# Fitting a nanobody to a pentapeptide repeat protein

A site made mostly of loops poses an awkward chemical problem. Exposed backbone and polar side chains need hydrogen-bond partners to replace the water a binder displaces, while nearby hydrophobic groups need a close-fitting cover. Here that site belonged to a pentapeptide repeat-containing protein from Actinomycetes, possibly one domain of it, and the binder was a nanobody. All structures and outcomes below were computed, not measured.

Target sequence: MAPHRQTFVDCLLRDVDFAGAALTGVSFPGTTLDGVDFTKATLTRVDLSEATALGITSGVAALKGATISTPQLLDIAPALAQHIGLTVKDA

Starting nanobody: QVKLQESGGGLVQPGGSLRLSCASSVPISSFDSMGWYRQAPGKQRELVAGILGSGHTFYADSVKGRFTISRDDAKNTVFLQMNSLTTEDTAVYYCNAQTVDDDDLYNYWGQGTQVTVSS

Structure prediction before any mutation:
Amino acid sequence: MAPHRQTFVDCLLRDVDFAGAALTGVSFPGTTLDGVDFTKATLTRVDLSEATALGITSGVAALKGATISTPQLLDIAPALAQHIGLTVKDA
Amino acid sequence: QVKLQESGGGLVQPGGSLRLSCASSVPISSFDSMGWYRQAPGKQRELVAGILGSGHTFYADSVKGRFTISRDDAKNTVFLQMNSLTTEDTAVYYCNAQTVDDDDLYNYWGQGTQVTVSS
């Protein structure tokens, strides 16, 4: 089946699981991601740069090739650390 | 001209059920996706459930297991069955449909239907 396109505009994605979804050209203008799980999703040409927040809990590997902004790098740093197996704790 | 019209909202007791309908003026098979969003006063509009042209569905965890999105292509209608309602489900519910022609996104919204869960 061909991937389907989806744009999430000016909304909140809270605790959404995209398992099994095949999406291309996914973008999030003005949209807040809070607890989103991309594990087992197939995503192509993902543009995250217009999202207001990137609260991604799992599945960052599905975002290979995605575009982010510099402030968003801080938002996804915990998920990236978890993906590569870093332990992060407050001293 | 694509028009989406929601119906089925209303007042219901906690634990009750409602079924929302979203009728389309064009065949819903022409959409890449359809979905239901909700917005309570003072809050950001949030995704409730979506359905892709393939039939794949996805849900916010807060409604998973209680709400079911479905579609009937012959009736050009998408539905949201809402069970085990709580006061936290009180909101205006909006139907959304999207299609992409080449690189252009076309995004359509209904007018909204009020759902109020109150004893």

Numbering runs sequentially along each chain, not by an antibody scheme. In the starting model, the nanobody's framework lay along target residues Cys11 to Asp17, while its three binding loops, CDR1 to CDR3, met the target's N-terminal stretch and the region from Phe18 to Leu23. Every substitution was made in the nanobody, and each variant was compared with the parent sequence, the best design up to that point.

Variant 1. Changing serine 33 to threonine in CDR1 and histidine 56 to asparagine in CDR2 was predicted to be deleterious. Ser33 had hydrogen-bonded to target Gln6, while His56 had bonded to the backbone of target Ala19 and rested against Gly20 and Ala21. The variant could not be placed reliably, so its contacts offered no explanation.

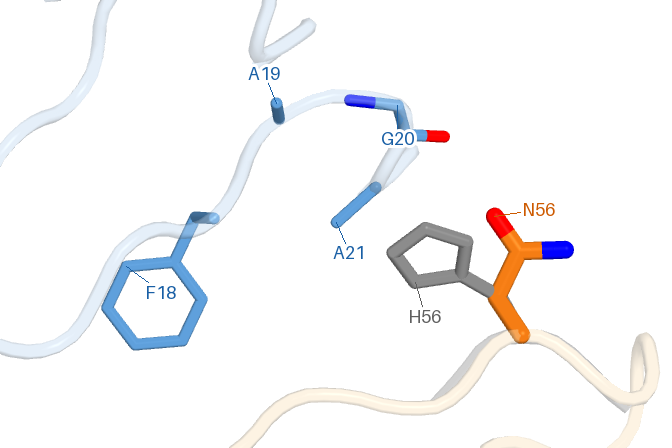
Histidine 56 to asparagine, overlaid on the earlier pose near target Phe18 to Ala21, with the old side chain gray, the new one orange and target residues blue. These views use one predicted model apiece and draw its polar contacts as dashes; the description keeps to bonds found in a majority of the models.

Variant 2. Aspartate 32 to isoleucine in CDR1, with tyrosine 59 to arginine in CDR2, ranked worse. Asp32 had only grazed target His4 and Arg5, and Tyr59 had brushed target Asp15 to Asp17. Both substitutions made the binder more positive, but the uncertain pose left the cause unresolved.

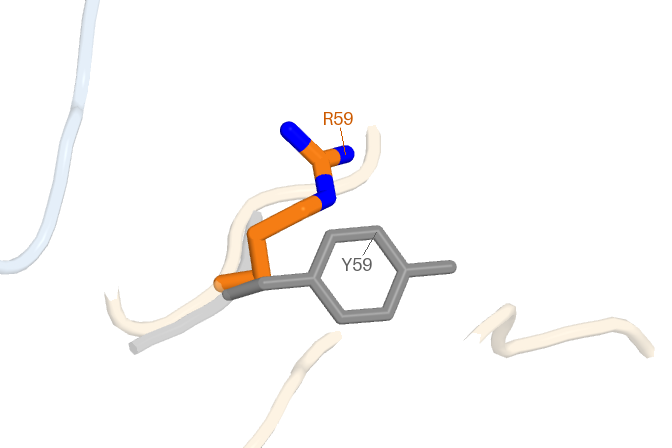
Tyrosine 59 to arginine, with no target residue close enough to be drawn.

Variant 3. With glycine 53 to proline in CDR2 and leucine 105 to arginine in CDR3, predicted affinity decreased sharply. Gly53 had skimmed target His4, and Leu105 had leaned on target Thr7. Proline restricts the backbone and arginine puts charge in place of a hydrophobic contact; either might have hurt, but no dependable pose emerged.

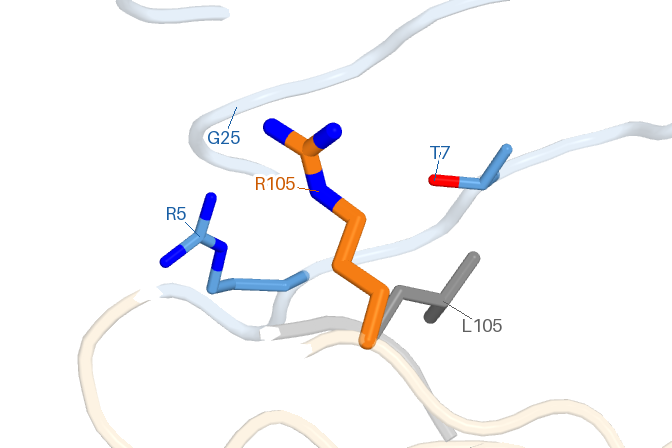
Leucine 105 to arginine, overlaid on the earlier pose near target Arg5, Thr7 and Gly25.

Variant 4. Serine 33 to tyrosine, in CDR1, was predicted to bind better. The serine's hydrogen bond to target Gln6 gave way to a ring lying against both Gln6 and Phe8. That broader cover apparently outweighed two further losses: the Ser54 backbone bond to target His4 and the Asp103 salt bridge with target Arg5. This became the parent sequence.

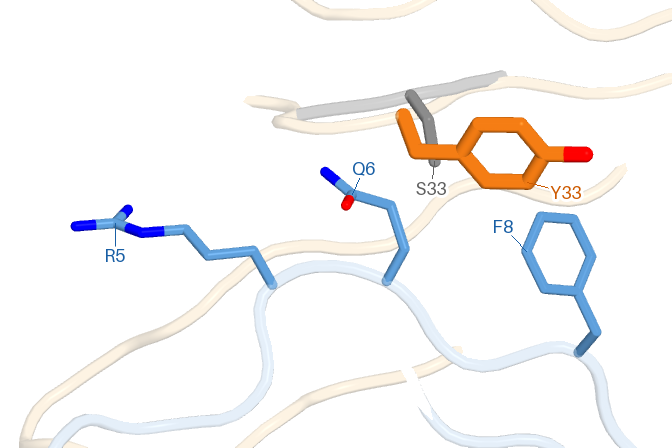
Serine 33 to tyrosine, beside target Arg5, Gln6 and Phe8.

Variant 5. Methionine 34 to glycine in CDR1, together with valine 100 to glutamine in CDR3, increased predicted affinity. Position 34 had no lasting target contact in either form. Val100 had touched target Arg5, whereas Gln100 lay against Pro3. A longer, polar side chain may have suited this loop, though the two effects could not be separated. Both substitutions were carried forward.

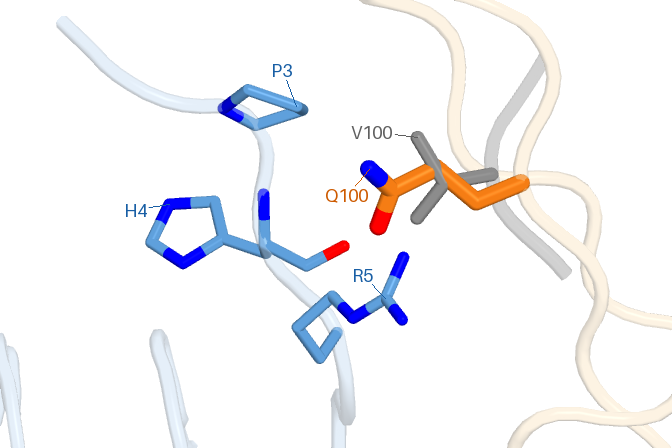
Valine 100 to glutamine, beside target Pro3, His4 and Arg5.

Variant 6. Phenylalanine 58 to tyrosine, in CDR2, ranked far worse. The ring still met target Phe8 and Phe18 and added a hydrogen bond to Gln6, while binder Glu46 and Gln100 also gained contacts. However, Tyr33 lost target Phe8 and Leu52 lost target Gln6. The added hydroxyl may have disturbed a snug, largely hydrophobic cluster.

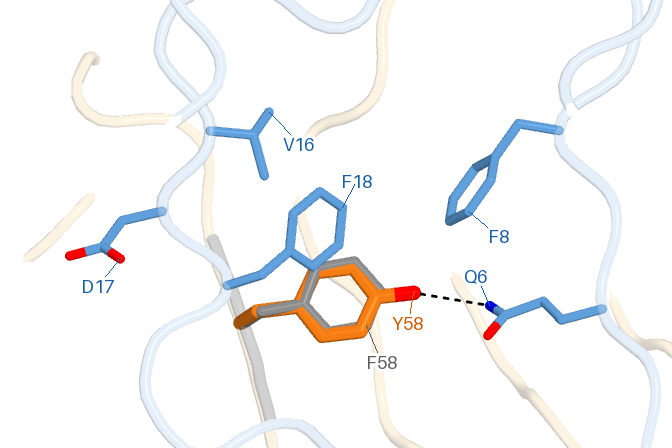
Phenylalanine 58 to tyrosine, among target Gln6, Phe8 and Val16 to Phe18.

Variant 7. The pairing of phenylalanine 31 to isoleucine in CDR1 and phenylalanine 58 to isoleucine in CDR2 was predicted to be beneficial. Neither residue at 31 held a steady target contact. Ile58 kept target Phe8 and Phe18, and neighboring Tyr59 gained a backbone-to-backbone bond with target Asp17, although His56 lost a bond to target Ala21 and Asp61 neared the like-charged target Asp15. A smaller hydrophobe perhaps let the backbones settle together, but the gain belonged to the pair. Both entered the parent sequence.

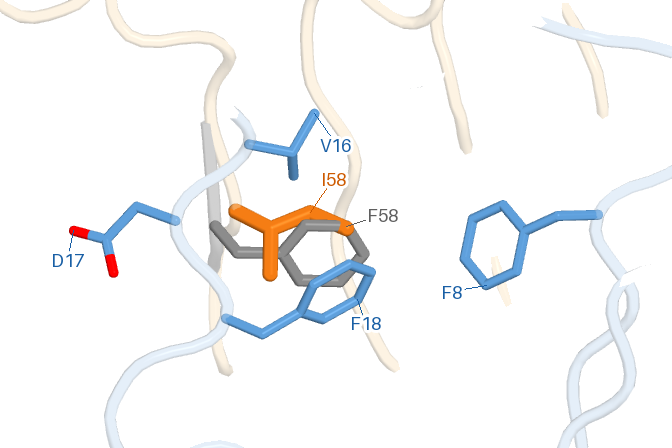
Phenylalanine 58 to isoleucine, among target Phe8 and Val16 to Phe18.

Variant 8. Glutamine 98 to tryptophan, in CDR3, made the nanobody much less likely to bind, by the model. Tryptophan kept the glutamine's contact and backbone hydrogen bond at target Thr7 and also reached Gln6 and Phe8. Its bulk seemed to crowd CDR1, since Asp32 lost the hold it by then had on target His4, and Tyr33 lost target Gln6.

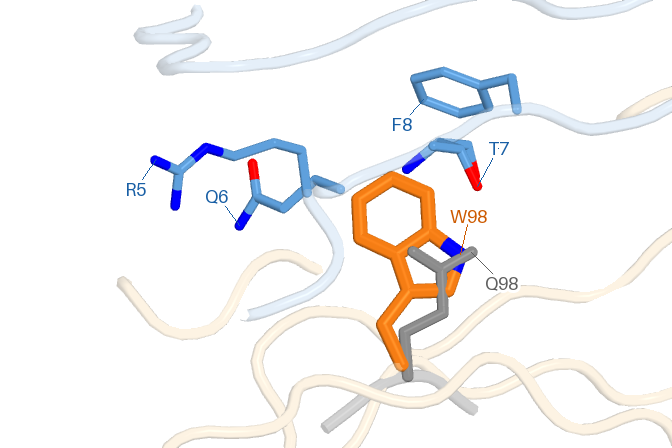
Glutamine 98 to tryptophan, beside target Arg5 to Phe8.

Variant 9. Leucine 52 to tryptophan in CDR2, with aspartate 102 to phenylalanine in CDR3, was predicted to bind far worse. Trp52 touched target Gln6 and Leu23 just as leucine had, and position 102 stayed uninvolved. Asp32 let go of target His4, and His56 lost its bond to target Ala19. The large ring may have displaced its neighbors, though it was not tested alone.

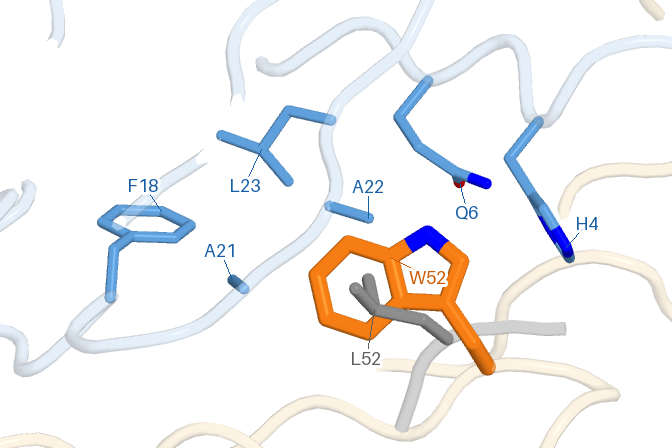
Leucine 52 to tryptophan, near target His4, Gln6, Phe18 and Ala21 to Leu23.

Variant 10. Two CDR3 substitutions, glutamine 98 to glutamate and glutamine 100 to asparagine, were predicted to be strongly deleterious. Glu98 retained the interactions with target Thr7 and added contact with Gln6, but brought a charge. In the current parent sequence, Gln100 hydrogen-bonded to the backbone of target Pro3 and Arg5 and to the Arg5 side chain; asparagine, probably too short, only grazed them. Leu52 also lost target Leu23, and Leu105 lost target Thr7.

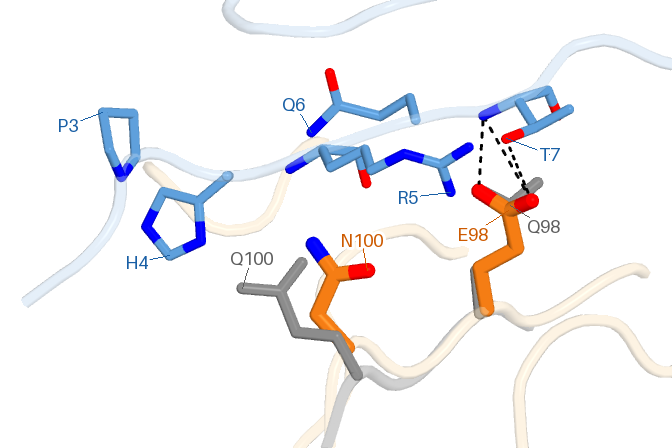
Glutamine 98 to glutamate and glutamine 100 to asparagine, along target Pro3 to Thr7.

Variant 11. Predicted affinity decreased with glutamine 100 to arginine, in CDR3. The glutamine's hydrogen bonds vanished, and Arg100 lay against target Arg5, where like charges plausibly repelled. Asp32 lost target His4 and Ile58 lost target Phe8, although framework Arg45 gained a bond to the backbone of target Val9.

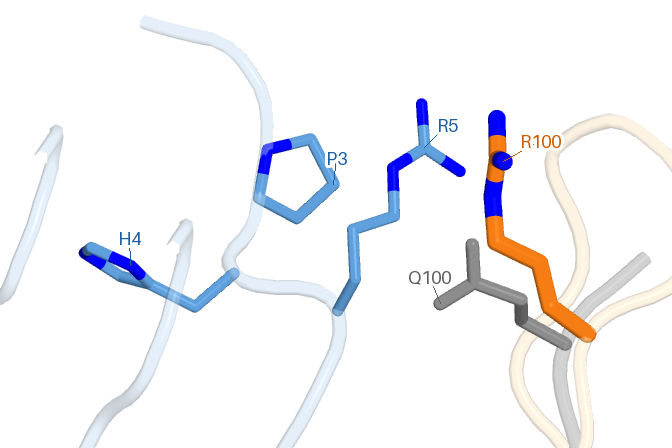
Glutamine 100 to arginine, beside target Pro3, His4 and Arg5.

Variant 12. Glutamine 100 to glutamate and aspartate 103 to tyrosine, both in CDR3, ranked worse. Despite its complementary charge, Glu100 only brushed target Arg5 and Ala2; unlike glutamine, a carboxylate cannot donate hydrogen bonds to backbone carbonyls. Position 103 traded its backbone bond with target Arg5 for contact with Pro3, and Asp32 again lost target His4.

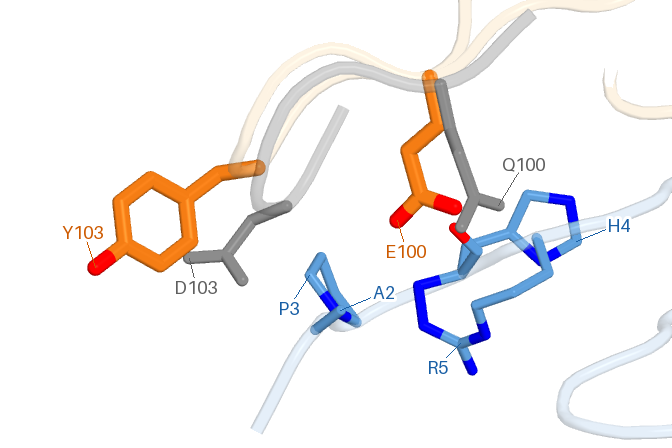
Glutamine 100 to glutamate and aspartate 103 to tyrosine, near target Ala2 to Arg5.

Variant 13. By the model, serine 54 to asparagine in CDR2 plus glutamine 100 to isoleucine in CDR3 made binding less likely. Position 54 lost only a faint touch on target His4. Ile100 rested against target Arg5 but could not supply the amide's hydrogen bonds, a plausible cost, and the grip of Asp32 on target His4 disappeared too.

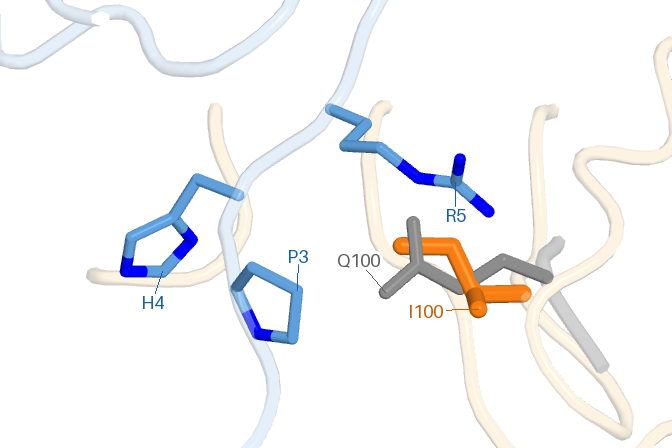
Glutamine 100 to isoleucine, beside target Pro3, His4 and Arg5.

Variant 14. Aspartate 103 to leucine and leucine 105 to methionine, in CDR3, were together predicted to bind worse. Position 103 kept its backbone bond to target Arg5, and position 105 shifted from target Gln6 and Thr7 to Arg5 and Thr7. These small differences did not clearly explain the result.

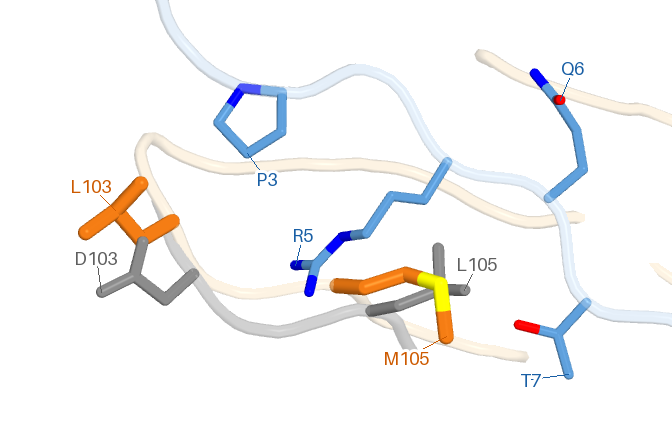
Aspartate 103 to leucine and leucine 105 to methionine, near target Pro3 and Arg5 to Thr7.

Variant 15. Glutamine 98 to serine, in CDR3, brought a large decrease in predicted affinity. Serine seemed too short, scarcely reaching target Thr7 and losing the bond to its backbone. Asp32 lost its bond to target His4, and His56 released target Ala19 and Gly20. New contacts from Leu47 to target Phe8 and Asn107 to target Val9 did not compensate.

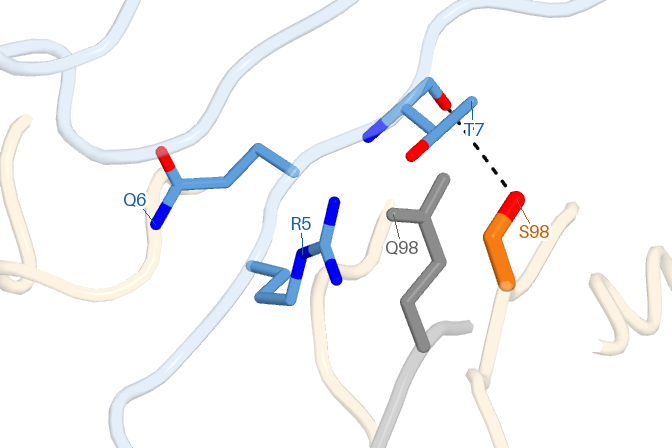
Glutamine 98 to serine, beside target Arg5, Gln6 and Thr7.

Variant 16. Tyrosine 33 to serine in CDR1 and glutamine 100 to valine in CDR3, both returns to starting residues, ranked worse. Ser33 touched target Gln6 but not Phe8, and Val100 met target Arg5 without hydrogen bonds. Gly53 and Ile58 gained contacts, while Gln98 lost its snug fit against target Thr7. The result was consistent with both the ring and the amide contributing.

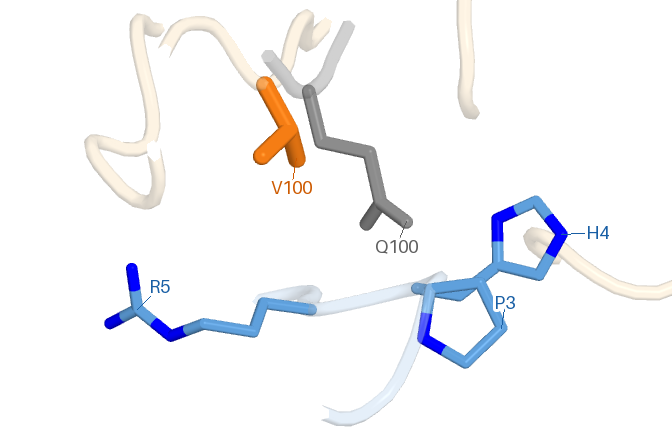
Glutamine 100 to valine, beside target Pro3, His4 and Arg5.

Variant 17. Leucine 52 to tyrosine, in CDR2, was predicted to be strongly deleterious. Tyrosine kept target Gln6 but lost Leu23, and His56 came away from target Ala19 and Gly20, although Arg45 gained a bond to target Val9. As with tryptophan, an aromatic ring here appeared to unseat the neighboring histidine.

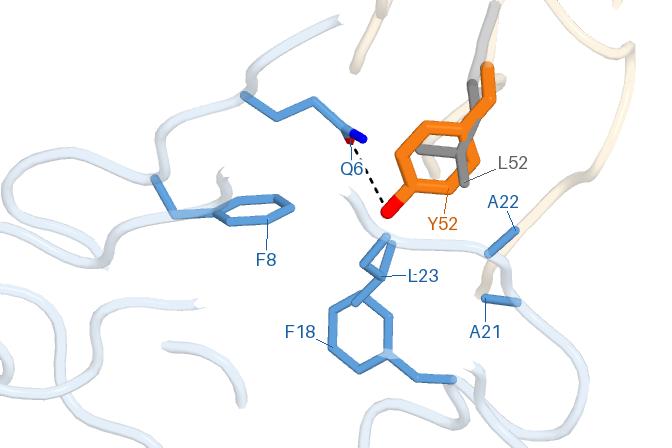
Leucine 52 to tyrosine, near target Gln6, Phe8, Phe18 and Ala21 to Leu23.

The best design was variant 7, carrying Ile31, Tyr33, Gly34, Ile58 and Gln100. It ranked far better than the start and had a confidently predicted interface.

Final nanobody: QVKLQESGGGLVQPGGSLRLSCASSVPISSIDYGGWYRQAPGKQRELVAGILGSGHTIYADSVKGRFTISRDDAKNTVFLQMNSLTTEDTAVYYCNAQTQDDDDLYNYWGQGTQVTVSS

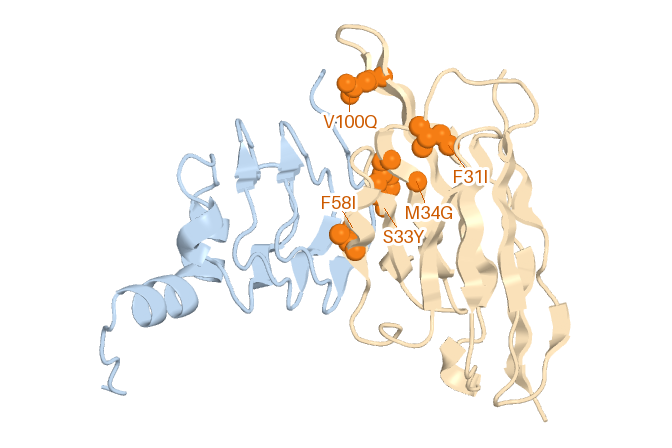
The whole final complex, with the target pale blue, the binder pale orange and side chains that differ from the start as orange spheres.

The predictions favored closely sized hydrophobic side chains around target Phe8, Phe18 and Leu23: tyrosine at binder position 33, leucine at 52 and isoleucine at 58, the last tested only alongside Ile31. Along the target's N-terminal loop they favored glutamines at 98 and 100, long, neutral amides able to bond to its backbone. Leu105 covered target Thr7, while Asp32 held target His4 and His56 held Ala19 to Ala21, contacts often lost in poorer variants. The framework was never varied, but supplied backbone pairing with target Leu12 and Asp15 and a salt bridge from Lys64 to target Asp17.

The changes to avoid, by these predictions, were large aromatics at 52 or 98, a serine at 98, a tyrosine at 58 and a positive charge at 100 beside target Arg5. An added contact was no help when the neighboring residues lost theirs.